The target is rubredoxin from Sutterellaceae: MSGMMTNDPLSVLKTLEASRIKPETRMQCKVCGFVYDPAEGCEEWQVPPGTPFAEIPDNYDCPACGCPHHSFIVLDDDEEV

The starting binder is a nanobody, numbered sequentially along its chain like the target: DVQLQASGGGSVQAGGSLRLSCVASQNFKSRDAMGWYRQVPGSQRERVALISSLGIIYAGSVEGRFTISRDNAKNSIYLQMNNLKPEDSAVYYCRAIRSRSYWGQGTQVTVSS

Folding the sequences together gives this model.
């Protein structure tokens, strides 16, 4: 995933991101670590439970630190507790 | 339904120290964000400190004097407040953030000159 190929590297990256973001995929704010969990939604943004991160409003920001939604990254599944 | 119980407030002279505690009624994971906020009458509630899995954020006015910490085994966060100033006087609230925000009842901190 070099991003410098003659094929459109942005399009390839978007395809890979889409294939890794499933409806249940959790997303983590890379600034503060807050986790958006689709199973829980987000009441402060009127986002109901079951809403995939890709479907939340573009103006959504992190309810903990206020960073924009593009600061969220896919959370690896290491939820051992 | 999470309940937060804040304690540790009180009156202290300037330069003194206080430690606030906040206990959650259910086990918050380290990835959940938690923090301390304060409010004086007539003003908006301001974020004092925030702790999460990636780090800690402090308000500039308290950096170097206040320390937030988390004890996951006790479902608690703490705020150690050193070198207190009269402008730190406020009602302090703890907050836990998951799908929604949960707020504790406030604890009054009063710093006399």
């Amino acid at each position: 995933m070099s991003g410098m190929m003659t094929n459109d590297p942005l399009s390839v990256l978007k395809t890979l991101e889409a294939s890794r973001i499933k409806p249940e995929t959790r997303m983590q704010c890379k600034v503060c670590g807050f986790v958006y969990d689709p199973a829980e939604g987000c009441e402060e943004w009127q986002v109901p439970p079951g809403t995939p991160f890709a479907e939340i409003p573009d103006n959504y920001d992190c309810p903990a630190c206020g960073c924009p939604h593009h600061s969220f990254i896919v959370l690896d599944d290491d939820e051992e507790v | 339904d999470v309940q937060l119980q804040a304690s540790g407030g009180g009156s202290v002279q300037a330069g003194g120290s206080l430690r606030l505690s906040c206990v959650a009624s259910q086990n918050f994971k380290s990835r959940d964000a938690m923090g301390w906020y304060r409010q004086v009458p007539g003003s908006q509630r301001e974020r004092v400190a925030l702790i999460s899995s990636l780090g800690i954020i402090y308000a500039g006015s308290v950096e170097g004097r206040f320390t937030i910490s988390r004890d996951n085994a006790k479902n608690s966060i703490y705020l150690q407040m050193n070198n207190l100033k009269p402008e730190d006087s406020a009602v302090y609230y703890c907050r836990a953030i998951r799908s929604r925000s949960y707020w504790g009842q406030g604890t009054q901190v009063t710093v006399s000159s």

Every structure here is computed, and every verdict on binding is a prediction drawn from those models, not a measurement.

The starting design has no reliable pose, so its CDR2 residue Gly55 has no assignable contacts. Would mutating glycine 55 to alanine hurt the binder's grip?

Prediction: No, it would improve it. A pose emerges with Ala55 against target Cys32, perhaps because the methyl group adds contact and steadies the loop. This mutant becomes the baseline, the design to beat.

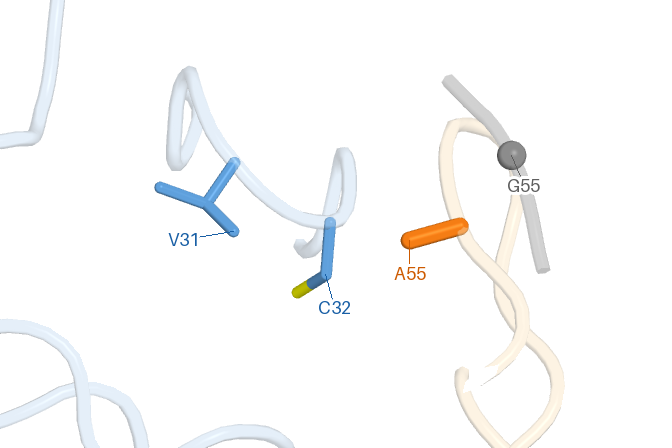
Glycine 55 to alanine beside target Val31 and Cys32, with the old side chain gray, the new one orange and target residues blue. The close-ups each come from a single predicted structure, whose polar contacts are dashed; the discussion ignores those that don't recur across predictions.

In the binder's CDR3, Arg95 forms a salt bridge with target Glu44, while Ile97 rests on target Phe34, Pro63 and Ala64. What affinity change is expected from arginine 95 to valine plus isoleucine 97 to serine?

Prediction: A large decrease, with no dependable pose. Losing either the charge pair or the hydrophobic packing could explain it. The baseline stays.

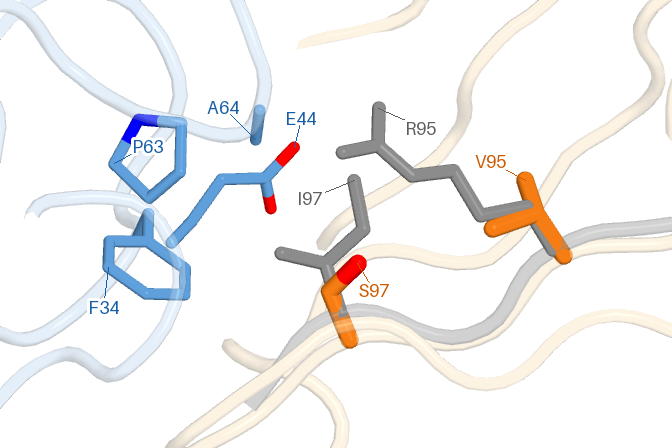
Arginine 95 to valine and isoleucine 97 to serine, overlaid on the baseline pose near target Phe34, Glu44, Pro63 and Ala64.

Ser52 in CDR2 lies against target Cys32 and hydrogen-bonds to its backbone. What happens when the binder carries serine 52 to glycine?

Prediction: Binding probably improves, giving a new baseline. Gly52 only grazes Cys32, and the binder's Ala55 loses its packing there. Lost contacts cannot explain a gain; perhaps the loop settles better without the side chain.

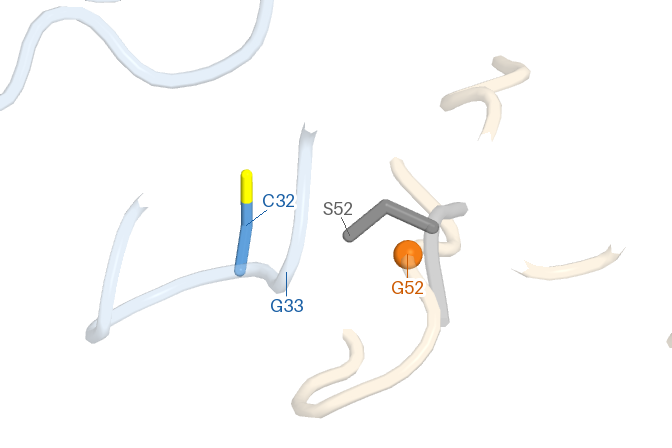
Serine 52 to glycine near target Cys32 and Gly33.

The binder's Arg31, in CDR1, touches target Val35 and Val81 but sits near the similarly charged Arg26. Its Ser101, in CDR3, hydrogen-bonds to target Glu44. Does arginine 31 to tryptophan with serine 101 to tyrosine make it stick better?

Prediction: No, binding gets much worse, and the model cannot place the binder reliably. Either bulky ring might crowd the interface. Neither is kept.

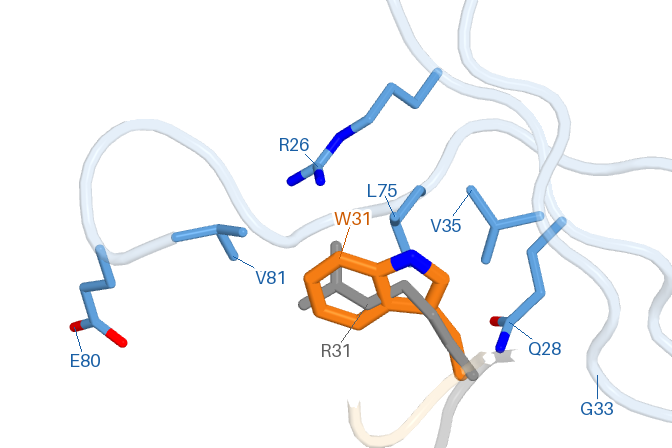
Arginine 31 to tryptophan near target Arg26, Val35 and Val81.

Leu50 in CDR2 presses against target Ala64 and Cys65. If we mutate leucine 50 to tyrosine, do we lose affinity?

Prediction: Yes, affinity falls and the pose becomes uncertain. This small nonpolar patch may suit leucine better than a larger ring with a polar tip. The baseline stands.

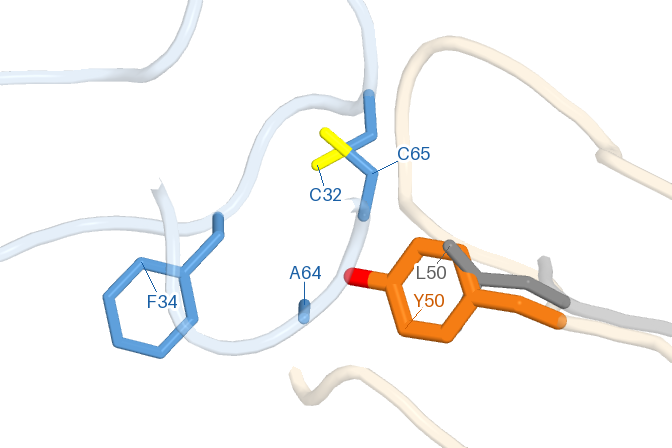
Leucine 50 to tyrosine near target Ala64 and Cys65.

Also in CDR2, Gly52 skims target Cys32, and Ile57 brushes target Val31 and Cys65. Would glycine 52 to leucine with isoleucine 57 to methionine hurt the grip?

Prediction: Yes, it would weaken binding greatly, leaving no trustworthy pose. Leucine may not fit where removing a side chain helped, though methionine could share the blame. Both are dropped.

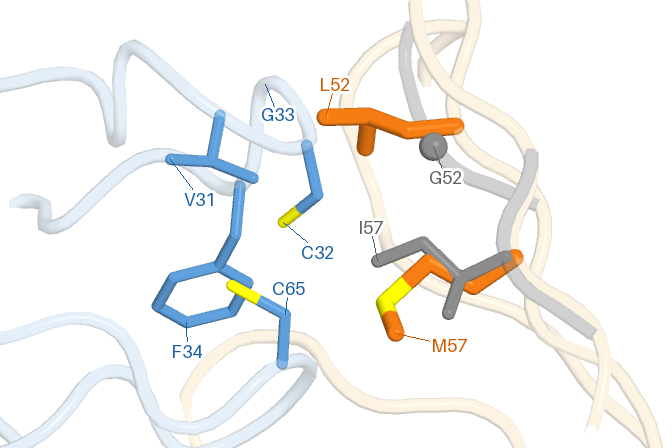
Glycine 52 to leucine and isoleucine 57 to methionine, overlaid on the baseline pose near target Val31, Cys32 and Cys65.

The binder's Ile57 makes only those light contacts, while Ser99 in CDR3 touches target Glu40 and shares a backbone hydrogen bond with target Glu43. What should isoleucine 57 to tyrosine plus serine 99 to proline do to affinity?

Prediction: A steep decrease, without a credible pose. Proline constrains the backbone and has no amide hydrogen to donate, but tyrosine's bulk is also a suspect. We keep the baseline.

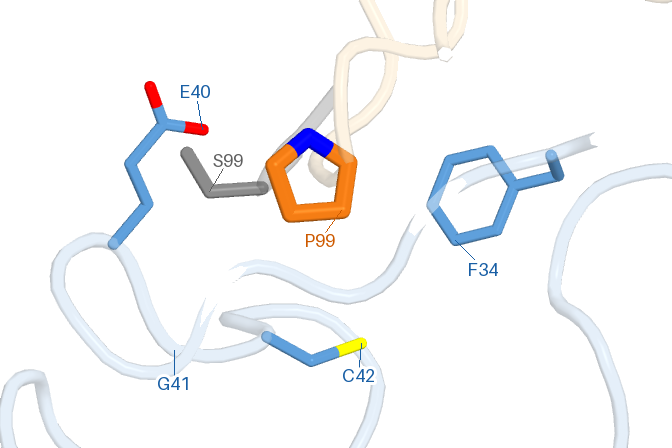
Serine 99 to proline, overlaid on the baseline pose near target Glu40, Gly41 and Cys42.

Asp32 in CDR1 has no lasting target contact, and the binder's Ser99 still meets target Glu40 and Glu43. What happens with aspartate 32 to tyrosine and serine 99 to aspartate?

Prediction: Binding probably improves, and this mutant becomes the baseline. Tyr32 makes no lasting contact either. Asp99 preserves serine's contacts despite bringing negative charge near Glu40, and the binder's Ile97 now reaches target Glu44. CDR3 may sit better, but neither mutation can be credited alone.

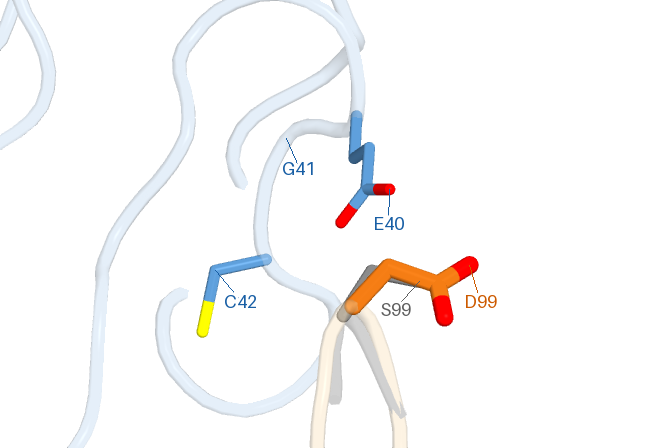
Serine 99 to aspartate beside target Glu40, Gly41 and Cys42.

The binder's Arg95 pairs with target Glu44 and now also hydrogen-bonds to the backbone of target Pro63. Does arginine 95 to isoleucine make it stick better?

Prediction: No, binding becomes far worse, with no convincing pose. Isoleucine can supply neither interaction, which suggests that arginine is an anchor. It stays.

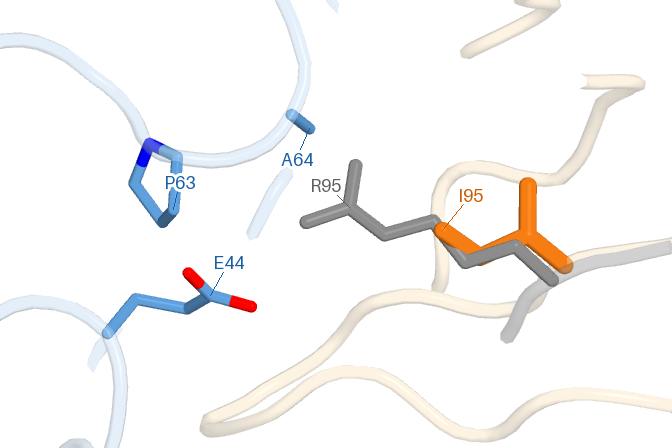
Arginine 95 to isoleucine near target Glu44, Pro63 and Ala64.

The binder's Arg31 touches target Val35 near Arg26. Leu54 in CDR2 covers target Lys30, Cys32 and Gly33, and bonds backbone to backbone with Cys32. Do we lose affinity with arginine 31 to leucine and leucine 54 to isoleucine?

Prediction: Yes, affinity falls sharply and the pose is lost. The change at 31 is chemically more drastic, but this mutant cannot separate the two. The baseline holds.

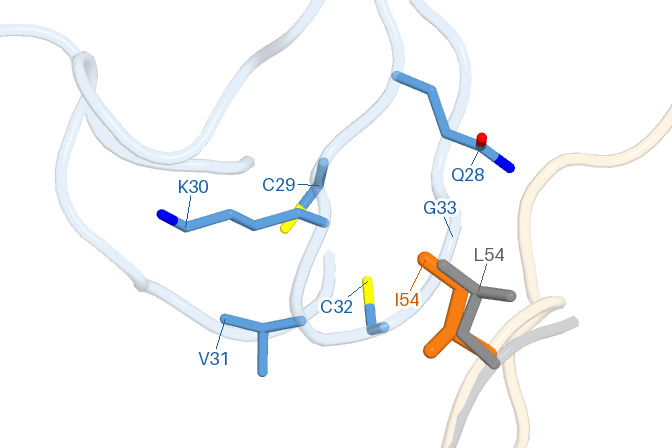
Leucine 54 to isoleucine, overlaid on the baseline pose near target Lys30, Cys32 and Gly33.

Beside the binder's Leu54, on that same stretch, Ala55 lightly touches target Val31 and Cys32. Would leucine 54 to threonine with alanine 55 to phenylalanine hurt the grip?

Prediction: Yes, it would weaken binding severely, and no clear pose remains. Threonine offers less hydrophobic surface, and phenylalanine may be too large. Neither is carried forward.

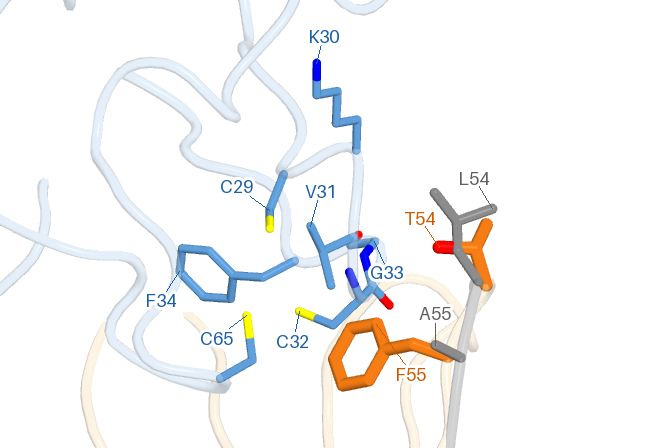
Leucine 54 to threonine and alanine 55 to phenylalanine, overlaid on the baseline pose near target Lys30, Val31 and Cys32.

The binder's Arg31 rests on target Val35, and its Leu50 now contacts target Cys32, Ala64 and Cys65. What affinity change is expected from arginine 31 to lysine plus leucine 50 to glutamate?

Prediction: A large drop, with no settled pose. Burying glutamate on a nonpolar patch is plausibly costly, though lysine is not cleared. The baseline remains.

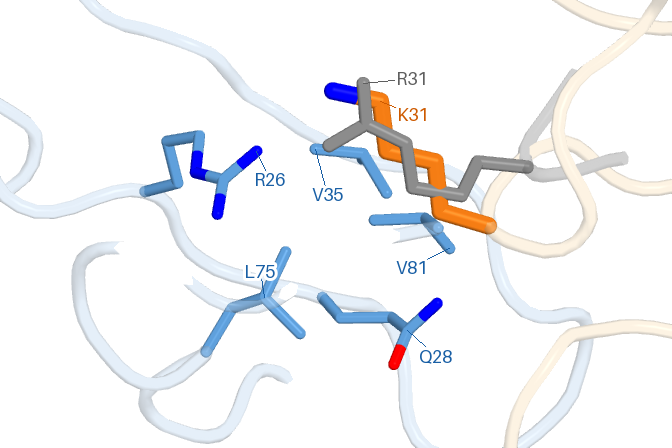
Arginine 31 to lysine near target Arg26, Val35 and Val81.

Return to the binder's Leu54, lying over target Lys30, Cys32 and Gly33. What happens with leucine 54 to isoleucine alone?

Prediction: Binding probably stays level, so the baseline is unchanged. Ile54 retains the packing and backbone bond and adds target Val31, while the binder's Arg31 gains a salt bridge to target Asp37. That tolerance points to arginine 31 to leucine as the likely problem in the earlier pair.

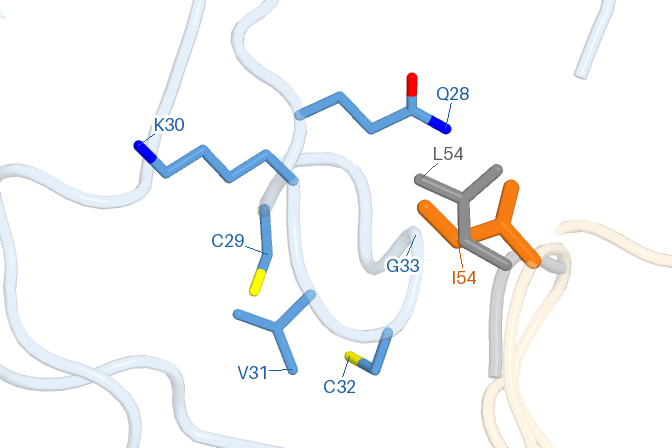
Leucine 54 to isoleucine beside target Lys30, Val31, Cys32 and Gly33.

The binder's Gly52 makes only glancing contact with target Cys32. Does glycine 52 to tyrosine make it stick better?

Prediction: No, binding is much worse, and the binder cannot be placed with confidence. Together with the serine and leucine results, this suggests little room for a side chain. Glycine stays.

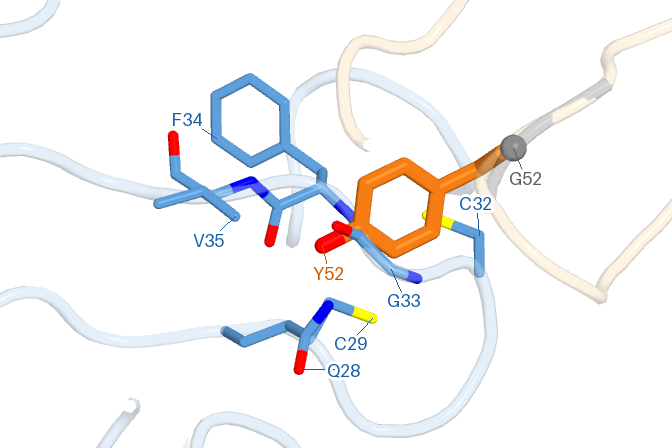
Glycine 52 to tyrosine, overlaid on the baseline pose near target Cys32, Gly33 and Phe34.

Ile97 in CDR3 nestles among target Phe34, Glu44, Pro63 and Ala64. If we mutate isoleucine 97 to proline, do we lose affinity?

Prediction: Yes, heavily, along with any reliable pose. Proline probably fills this spot poorly and may distort the loop. We retain isoleucine.

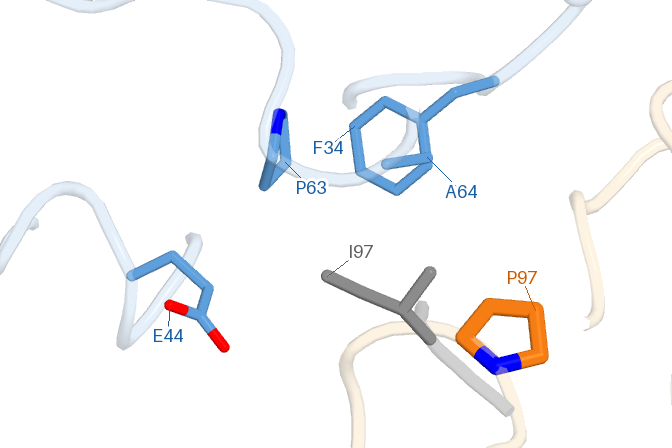
Isoleucine 97 to proline, overlaid on the baseline pose near target Phe34, Glu44, Pro63 and Ala64.

Arg100 in CDR3 lies against target Glu43 and forms a salt bridge with it. Would arginine 100 to histidine hurt the grip?

Prediction: No, binding should hold steady. His100 keeps the packing without the bridge, and the binder's Arg31 gains a hydrogen bond to the backbone of target Val81. The bridge seems dispensable, but with no gain the baseline stays.

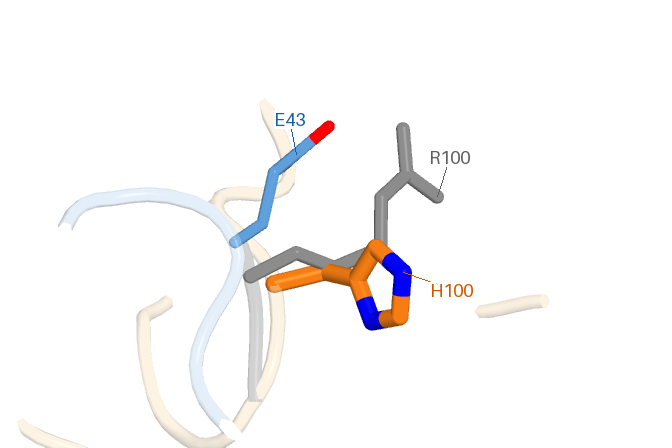
Arginine 100 to histidine beside target Glu43.

In CDR1, Ala33 just reaches target Ala64, and Met34 has no persistent target contact. What should alanine 33 to valine plus methionine 34 to leucine do to affinity?

Prediction: An increase, and both are kept. Val33 packs against target Phe34 and Ala64, while Leu34 makes no steady contact. The binder's Arg31 no longer sits close to target Arg26, its Leu50 leaves Ala64, and its Ser53 loses a hydrogen bond to the backbone of target Gly33. Fuller hydrophobic packing is a plausible cause, though valine is not tested alone.

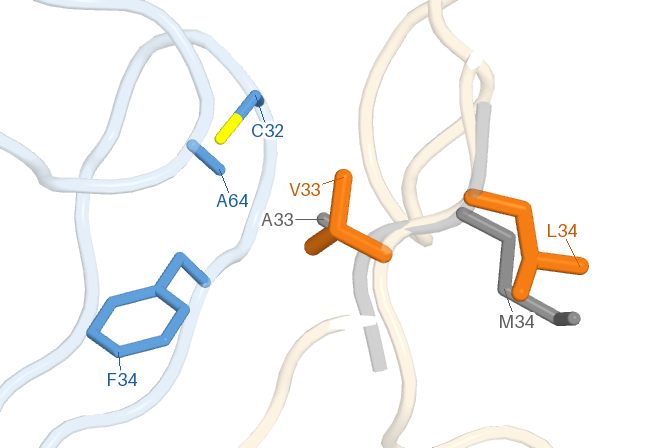
Alanine 33 to valine and methionine 34 to leucine near target Cys32, Phe34 and Ala64.

This mutant is the best overall, predicted to bind far better than the start, with a moderately confident interface. It carries Tyr32, Val33, Leu34, Gly52, Ala55 and Asp99: DVQLQASGGGSVQAGGSLRLSCVASQNFKSRYVLGWYRQVPGSQRERVALIGSLAIIYAGSVEGRFTISRDNAKNSIYLQMNNLKPEDSAVYYCRAIRDRSYWGQGTQVTVSS

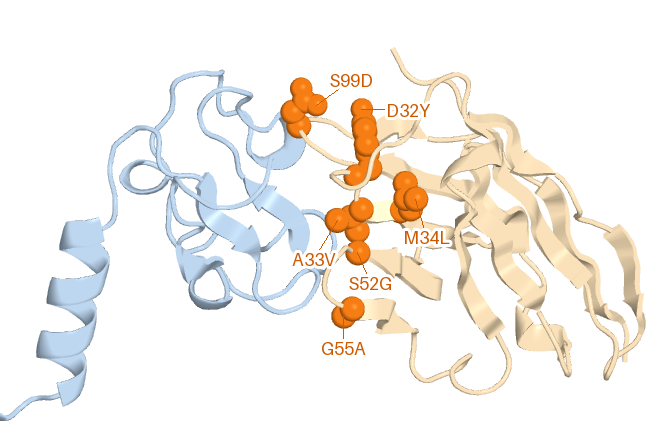
The final complex, with the target pale blue, the binder pale orange and side chains that differ from the start as orange spheres.

So what does this target want? The predictions favor aliphatic side chains on its Phe34, Pro63, Ala64 and Cys65 patch, supplied by the binder's Val33, Leu50 and Ile97. The binder's framework Arg47 adds a hydrogen bond to the Cys65 backbone. Around target Cys32, they favor backbone bonds from binder positions 53 and 54, leucine or isoleucine at 54, glycine at 52 and alanine at 55.

The target's acidic Glu40, Glu43 and Glu44 are met by CDR3. Arg95 appears essential, supported by Arg98 at Glu40 and Ser101 at Glu44, while position 99 accepts aspartate and position 100 accepts histidine. The binder's Arg31 seems worth keeping, although it is never mutated alone. The predictions argue against bulk at binder position 52, tyrosine at 50 and proline at 97 and, less certainly because they come from paired mutations, against negative charge at 50 and proline at 99.